# Refining a minibinder against a bacterial CENP-V/GFA domain protein

The binder covered a largely nonpolar surface of a bacterial CENP-V/GFA domain-containing protein, formed by strand side chains, neighbouring loops and a proline-rich C-terminal tail. All structures and outcomes described here were computed, not measured.

Target: MSDLEGGCACGSVRYKITQPPIAVGVCHCRQCQYSSGGGPNYVALAPRTAFELTKGYPKGFKSAGGSGSDVERVFCPECGTPLYSDPASMPFLAVKVGSLDDPSALSPAMHIWTAEAPPWHQMTPGLPAFPQGPPG

Starting binder: GHLSEDAREKILFEEVMARAYLRNQRRGGLSSRAIRRRFREFLAAQSRSFERFLEGFEEDDADEARAAFNRMLRRMERLMEQQ

Here is the predicted structure of the unmutated complex.
Amino acid sequence: MSDLEGGCACGSVRYKITQPPIAVGVCHCRQCQYSSGGGPNYVALAPRTAFELTKGYPKGFKSAGGSGSDVERVFCPECGTPLYSDPASMPFLAVKVGSLDDPSALSPAMHIWTAEAPPWHQMTPGLPAFPQGPPG
Amino acid sequence: GHLSEDAREKILFEEVMARAYLRNQRRGGLSSRAIRRRFREFLAAQSRSFERFLEGFEEDDADEARAAFNRMLRRMERLMEQQ
């Protein structure tokens, strides 16, 4: 698998991921619903050493994640595209798969925060679903 | 023995992560040796995280959870060696 590349809709911010993601997950927490405009967030967990900005300067703001830990949510200041979340306590970035150029080779491994999902969020049959965030 | 629901869910989550990690590393074009090294490092990090998770458990419950977690680790090591 070659590097994954992505960026915002307007092309002002670009990045690449130089190692395979740790995992791909689907987060249904309320903060993810706000950032997606109602859906869950599909995120590719990228090792920090594998993530590189290649163009532009994204903007971030901090908020509490579902677990209460600080999370910086990073987006393009020109067009608003959400790009990734940076959970301060974790060794990875949660890259929004919607900002990848071609996410088709990725496959979600689980759903988290399903207790916060409205009834019309669909869960992938056969995938593990965790009512809360990652346990512990 | 009887595994608490919290421990069971934690172990299931860690197994899902480990299996996804291994699958994704194998798709990345790395040598088998590099994949094994990275996977062992990942499992070691999971083990450290699991010990922190156990800090709130009574000793007997923690011992039972640790035994179940270690069985999961042995399954992951076998899965890695089969490739």

The starting binder, 83 residues in three helices, met the target mainly through helix 1. Each design was built from, and compared with, the best one so far, called the reference. Changes always refer to binder residues.

## 1. Positions 10 and 27

K10->E/R27->I ranked far lower than the starting binder. In helix 1, K10 had hydrogen-bonded to the backbone of target P135, and R27 to that of target A105. Neither replacement side chain can donate such a bond. The variant could not be placed reliably, and the two effects could not be separated.

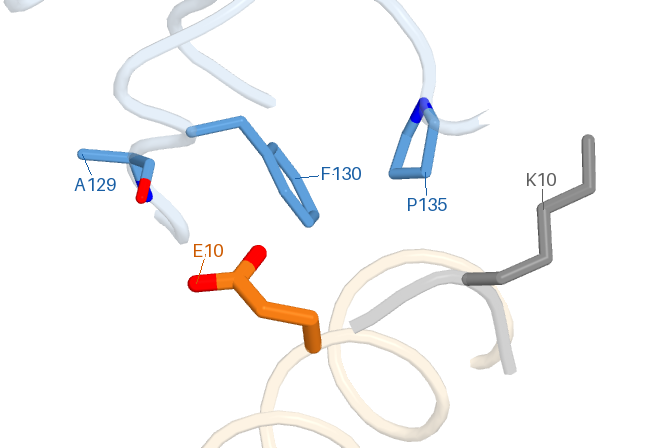
K10->E laid onto the earlier pose near target A129, F130 and P135, with the old side chain gray, the new one orange and target residues blue. These views use one predicted model apiece and draw its polar contacts as dashes; the description keeps to bonds found in a majority of the models.

## 2. Positions 13 and 16

F13->W/V16->T outperformed the reference in silico. W13 kept the phenylalanine's contacts with target M110, F130, P134 and P135 and also reached I112. T16, like valine, lay against target A109, M110 and P128, while binder L12 newly touched P128. The larger indole plausibly covered this nonpolar patch better, although neither change was tested alone here. Both were carried forward.

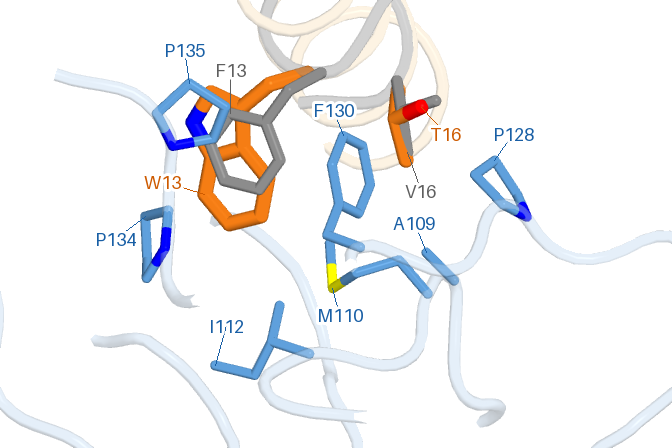
F13->W/V16->T among target A109, M110, I112, P128, F130, P134 and P135.

## 3. Position 24

N24->M ranked far below the new reference. The asparagine in helix 1 had hydrogen-bonded to the backbone of target P21 and I22, whereas methionine only rested against P21 and L106. Binder M17, Y21 and F53 lost interactions too, suggesting that the small amide helped seat the binder.

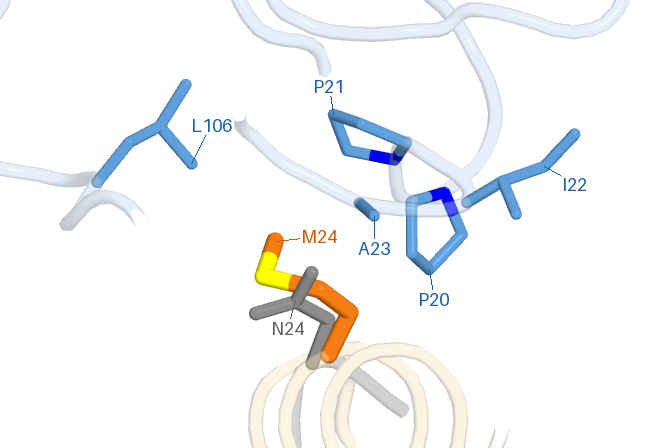
N24->M beside target P20, P21, I22, A23 and L106.

## 4. Positions 9 and 27

E9->K/R27->L left the ranking essentially unchanged, and the reference stayed. K9 only grazed target F130 and P135, where glutamate had leaned on P135. L27 gave up the hydrogen bond to target A105, and binder N24 lost its bond to target I22. These interactions appeared dispensable, unless the changes offset each other.

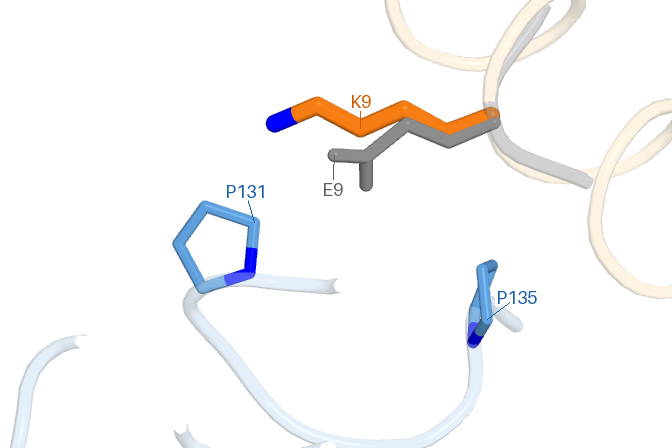
E9->K near target P131 and P135.

## 5. Position 36

With R36->A, the design ranked about level with the reference and was not adopted. Neither side chain at this helix 2 position engaged the target consistently, so trimming it probably cost the interface little.

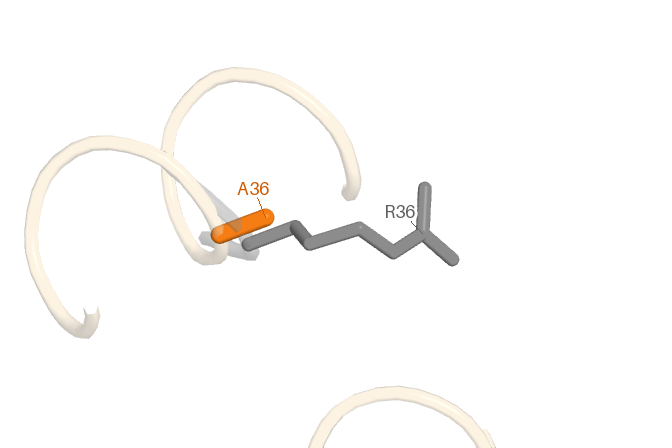
R36->A, with no target residue close enough to draw.

## 6. Position 82

Q82->A made no appreciable difference in rank and was set aside. At the end of helix 3, neither glutamine nor alanine had a lasting partner on the target.

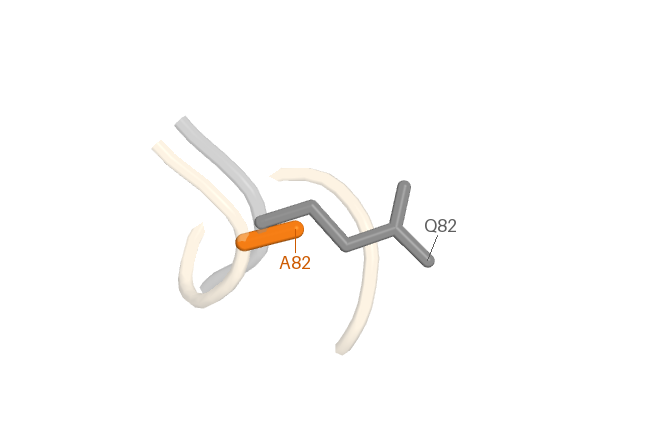
Q82->A, with no target residue near enough to show.

## 7. Position 24

N24->H underperformed badly in silico. Histidine touched target A23 but did not reproduce the bonds to the P21 and I22 backbone. Its ring can donate hydrogen bonds, so the problem was probably size and geometry.

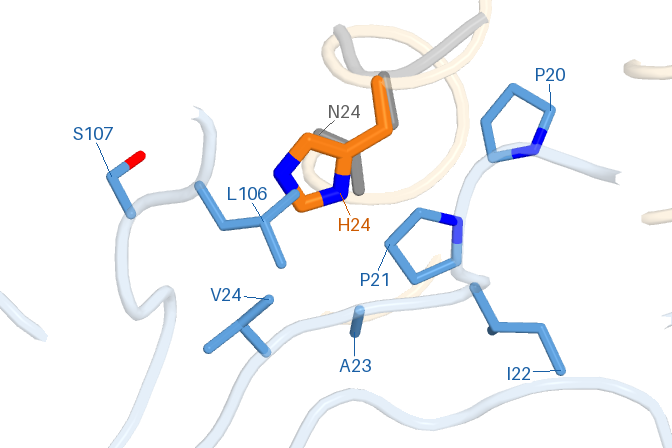
N24->H beside target P20 to V24, L106 and S107.

## 8. Positions 21 and 42

The pair Y21->I/F42->L ranked much lower. Both aromatic rings had lain against target I22. I21 still touched it but lost the backbone-to-backbone hydrogen bond, while L42, in helix 2, fell out of regular contact. Binder M17 also left target L45. The smaller side chains may have left this region underfilled.

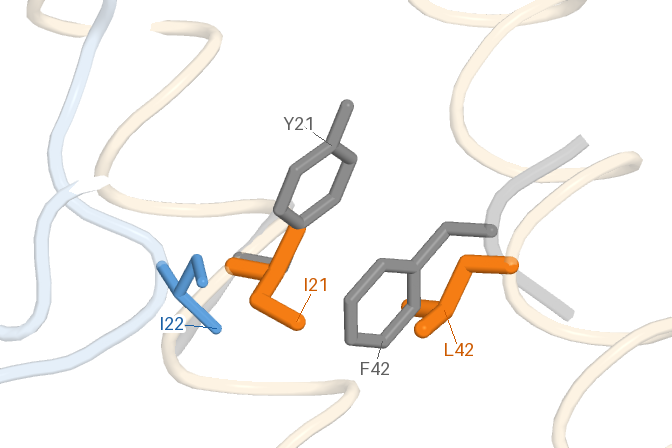
Y21->I/F42->L around target I22.

## 9. Positions 9 and 17

E9->W/M17->L ranked lower than the reference. W9 lay against target F130 and P131 instead of P135. Where methionine had met target L45, the shorter, branched leucine merely brushed I22, A23, L45 and M110. Binder L12 and F53 lost contacts as well. Either change could have been responsible.

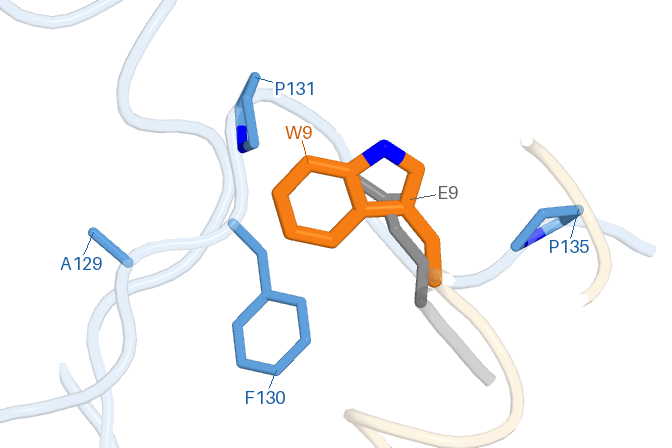
E9->W near target A129, F130, P131 and P135.

## 10. Positions 9 and 10

E9->D/K10->R underperformed in silico despite preserving both charges. Both residues still touched target P135, but arginine did not make lysine's backbone hydrogen bond, and binder L12 left target P128. Side-chain length and shape may therefore matter beside the target's tail.

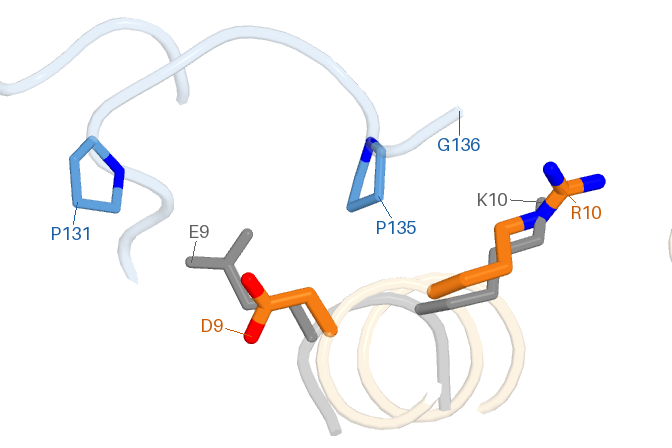
E9->D/K10->R near target P131, P135 and G136.

## 11. Position 17

M17->F ranked higher and became the reference. Methionine had contacted target L45, while the phenyl ring nestled among I22, L45, F92 and P134. A broad, rigid ring probably filled this hydrophobic hollow better.

The binder also settled into a different position. Its K10 gained a hydrogen bond to the backbone of target S89, and its Y21 one to target Q19. W13 exchanged target I112 for G133, and L12 left target P128 and F130.

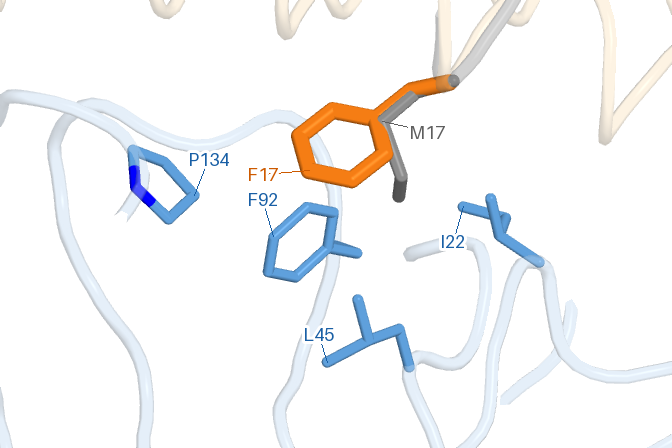
M17->F among target I22, L45, F92 and P134, with the old binder laid onto the new pose.

## 12. Position 13

Restoring the original residue with W13->F gave a far lower rank. Phenylalanine kept target M110, F130 and P134 and touched P135 in place of G133. The binder moved, bringing its L12 and T16 against the target but separating F17 from target F92 and K10 from target S89. This single change showed tryptophan's value alongside F17, perhaps because its bulk held helix 1 in place.

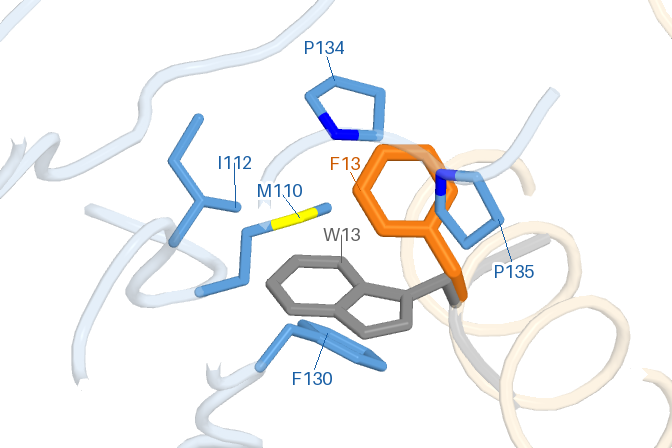
W13->F near target M110, I112, F130, P134 and P135, with the old binder laid onto the new pose.

## 13. Positions 45 and 52

In helix 2, A45->L/R52->D underperformed by a wide margin in silico. Alanine had only skimmed target P91, whereas leucine met R48, T49 and P91. Position 52 reversed its charge and moved from target A88 to S89. The contacts did not explain the drop, but added contact evidently did not guarantee a better design.

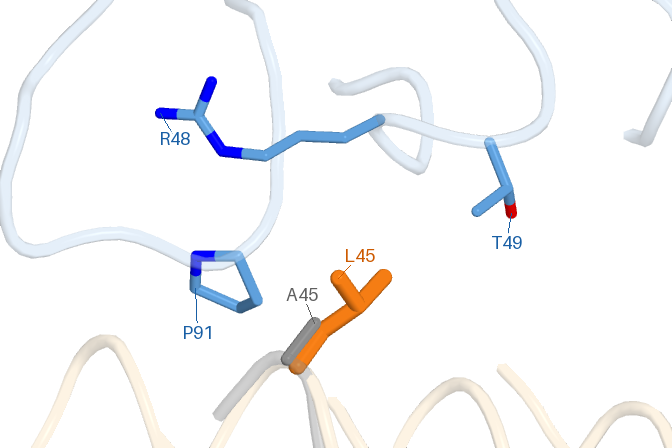
A45->L beside target R48, T49 and P91.

## 14. Position 24

N24->E ranked far lower. Asparagine had touched target P20 and hydrogen-bonded to the P21 backbone; glutamate only touched P21. Binder Y21 gained target I22, while E41 and F53 lost contacts. A charged carboxylate cannot donate a hydrogen bond, and losing that backbone bond was common to methionine, histidine and glutamate.

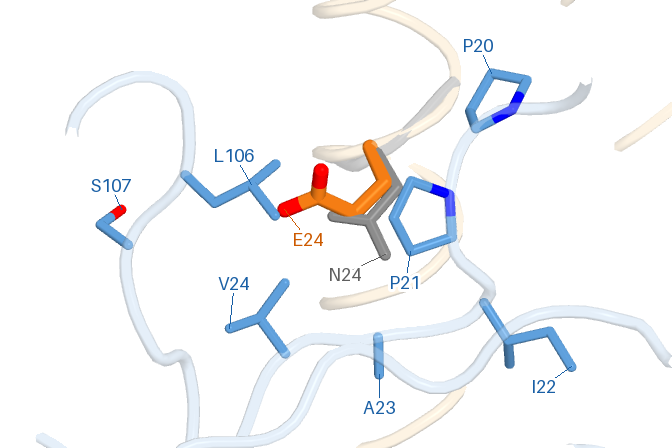
N24->E beside target P20 to V24, L106 and S107, with the old binder laid onto the new pose.

## 15. Position 25

Q25->E fell far below the reference in rank. This helix 1 glutamine had hydrogen-bonded to target Q19, and the variant had no dependable predicted placement. Glutamate has nearly the same shape, so the added charge or lost donor was the likely cause.

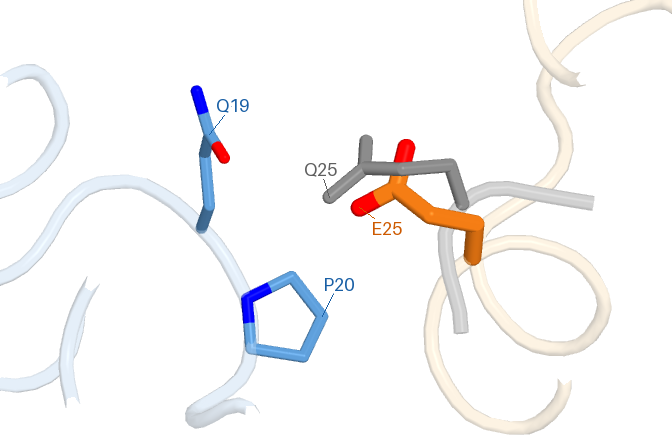
Q25->E near target Q19 and P20.

## 16. Position 41

The E41->Y design ranked much lower. The helix 2 glutamate had rested against target T49, and with tyrosine the binder's position became uncertain. The bulky ring may have fitted poorly, but no contacts were available to confirm this.

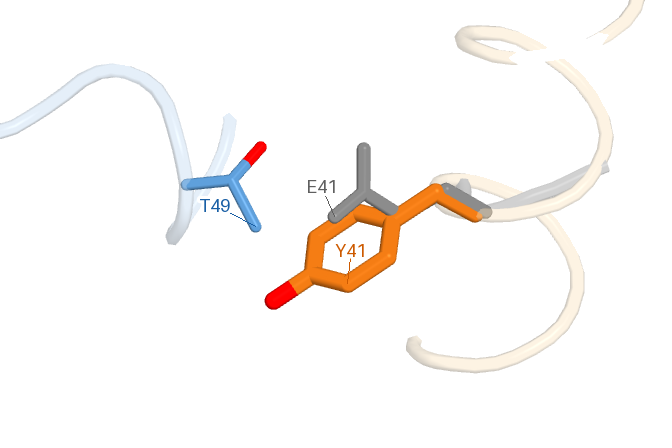
E41->Y near target T49, with the variant laid onto the earlier pose.

## 17. Position 46

Q46->R underperformed heavily in silico. Glutamine in helix 2 had lain against target P91, while the longer, charged arginine found no stable partner. The binder slid, and although its L12 and W13 gained contacts, the K10, F17 and Y21 links to target S89, F92 and Q19, respectively, disappeared. Q46 thus seemed to support the arrangement that arrived with F17.

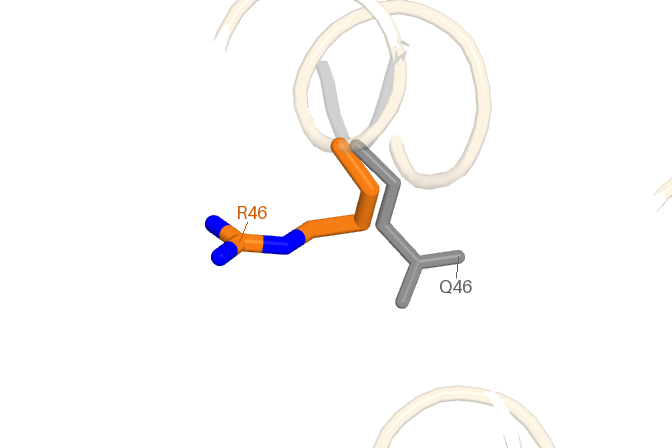
Q46->R, with the old binder laid onto the new pose and no target residue close enough to draw.

## 18. Position 21

Y21->Q ranked far lower, and no trustworthy complex emerged. Tyrosine had both hydrogen-bonded to target Q19 and lain against target P47. Glutamine can form hydrogen bonds but, like the isoleucine tried earlier, lacks a flat aromatic face, which probably suited this site.

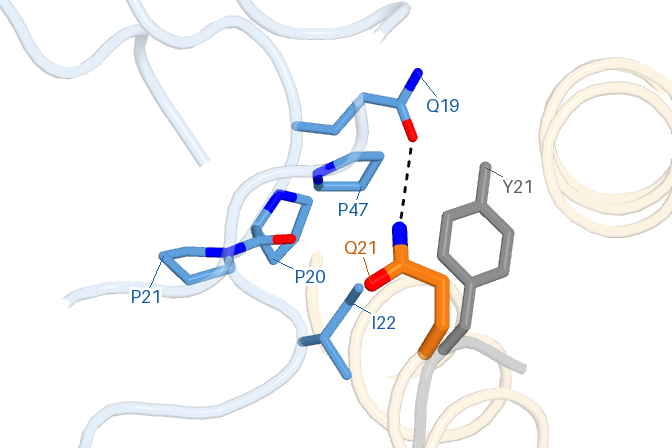
Y21->Q near target Q19 to I22 and P47.

## What the predictions favor

Design 11 was the best overall, carrying F13->W/V16->T/M17->F. It ranked far higher than the starting binder, and its interface was predicted with confidence.

Final binder: GHLSEDAREKILWEETFARAYLRNQRRGGLSSRAIRRRFREFLAAQSRSFERFLEGFEEDDADEARAAFNRMLRRMERLMEQQ

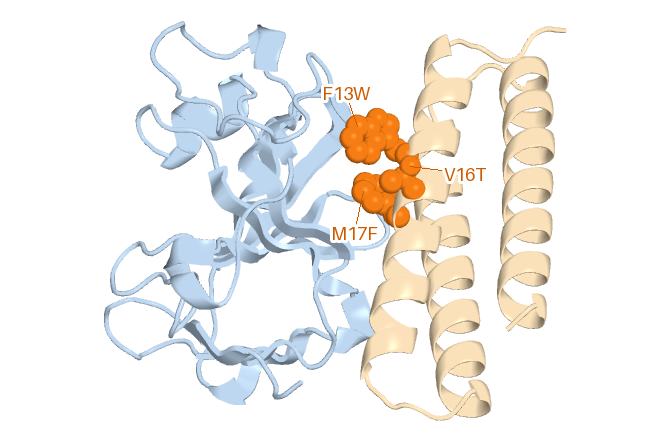
The whole final complex, with the target pale blue, the binder pale orange and side chains that differ from the start as orange spheres.

The predictions favor large aromatics at the centre of helix 1: tryptophan at 13 against target M110, F130, G133 and P134, and phenylalanine at 17 among target I22, L45, F92 and P134. T16 was carried along without separate evidence of benefit.

Beside that core, they favor well-fitted hydrogen-bonding side chains: binder N24 for the backbone of target P21, and Y21 and Q25 for target Q19. Binder K10, bonded to the backbone of target S89 and P135, also looks worth keeping, though it was only changed in pairs.

In helix 2, the predictions favor retaining E41 against target T49 and Q46 against target P91, with less direct support for F42, A45 and R52. They disfavor shrinking the aromatics, replacing N24 with larger residues, adding charge at 25 or 46, and placing tyrosine at 41. Alanine at the noncontacting positions 36 and 82 offered no predicted gain.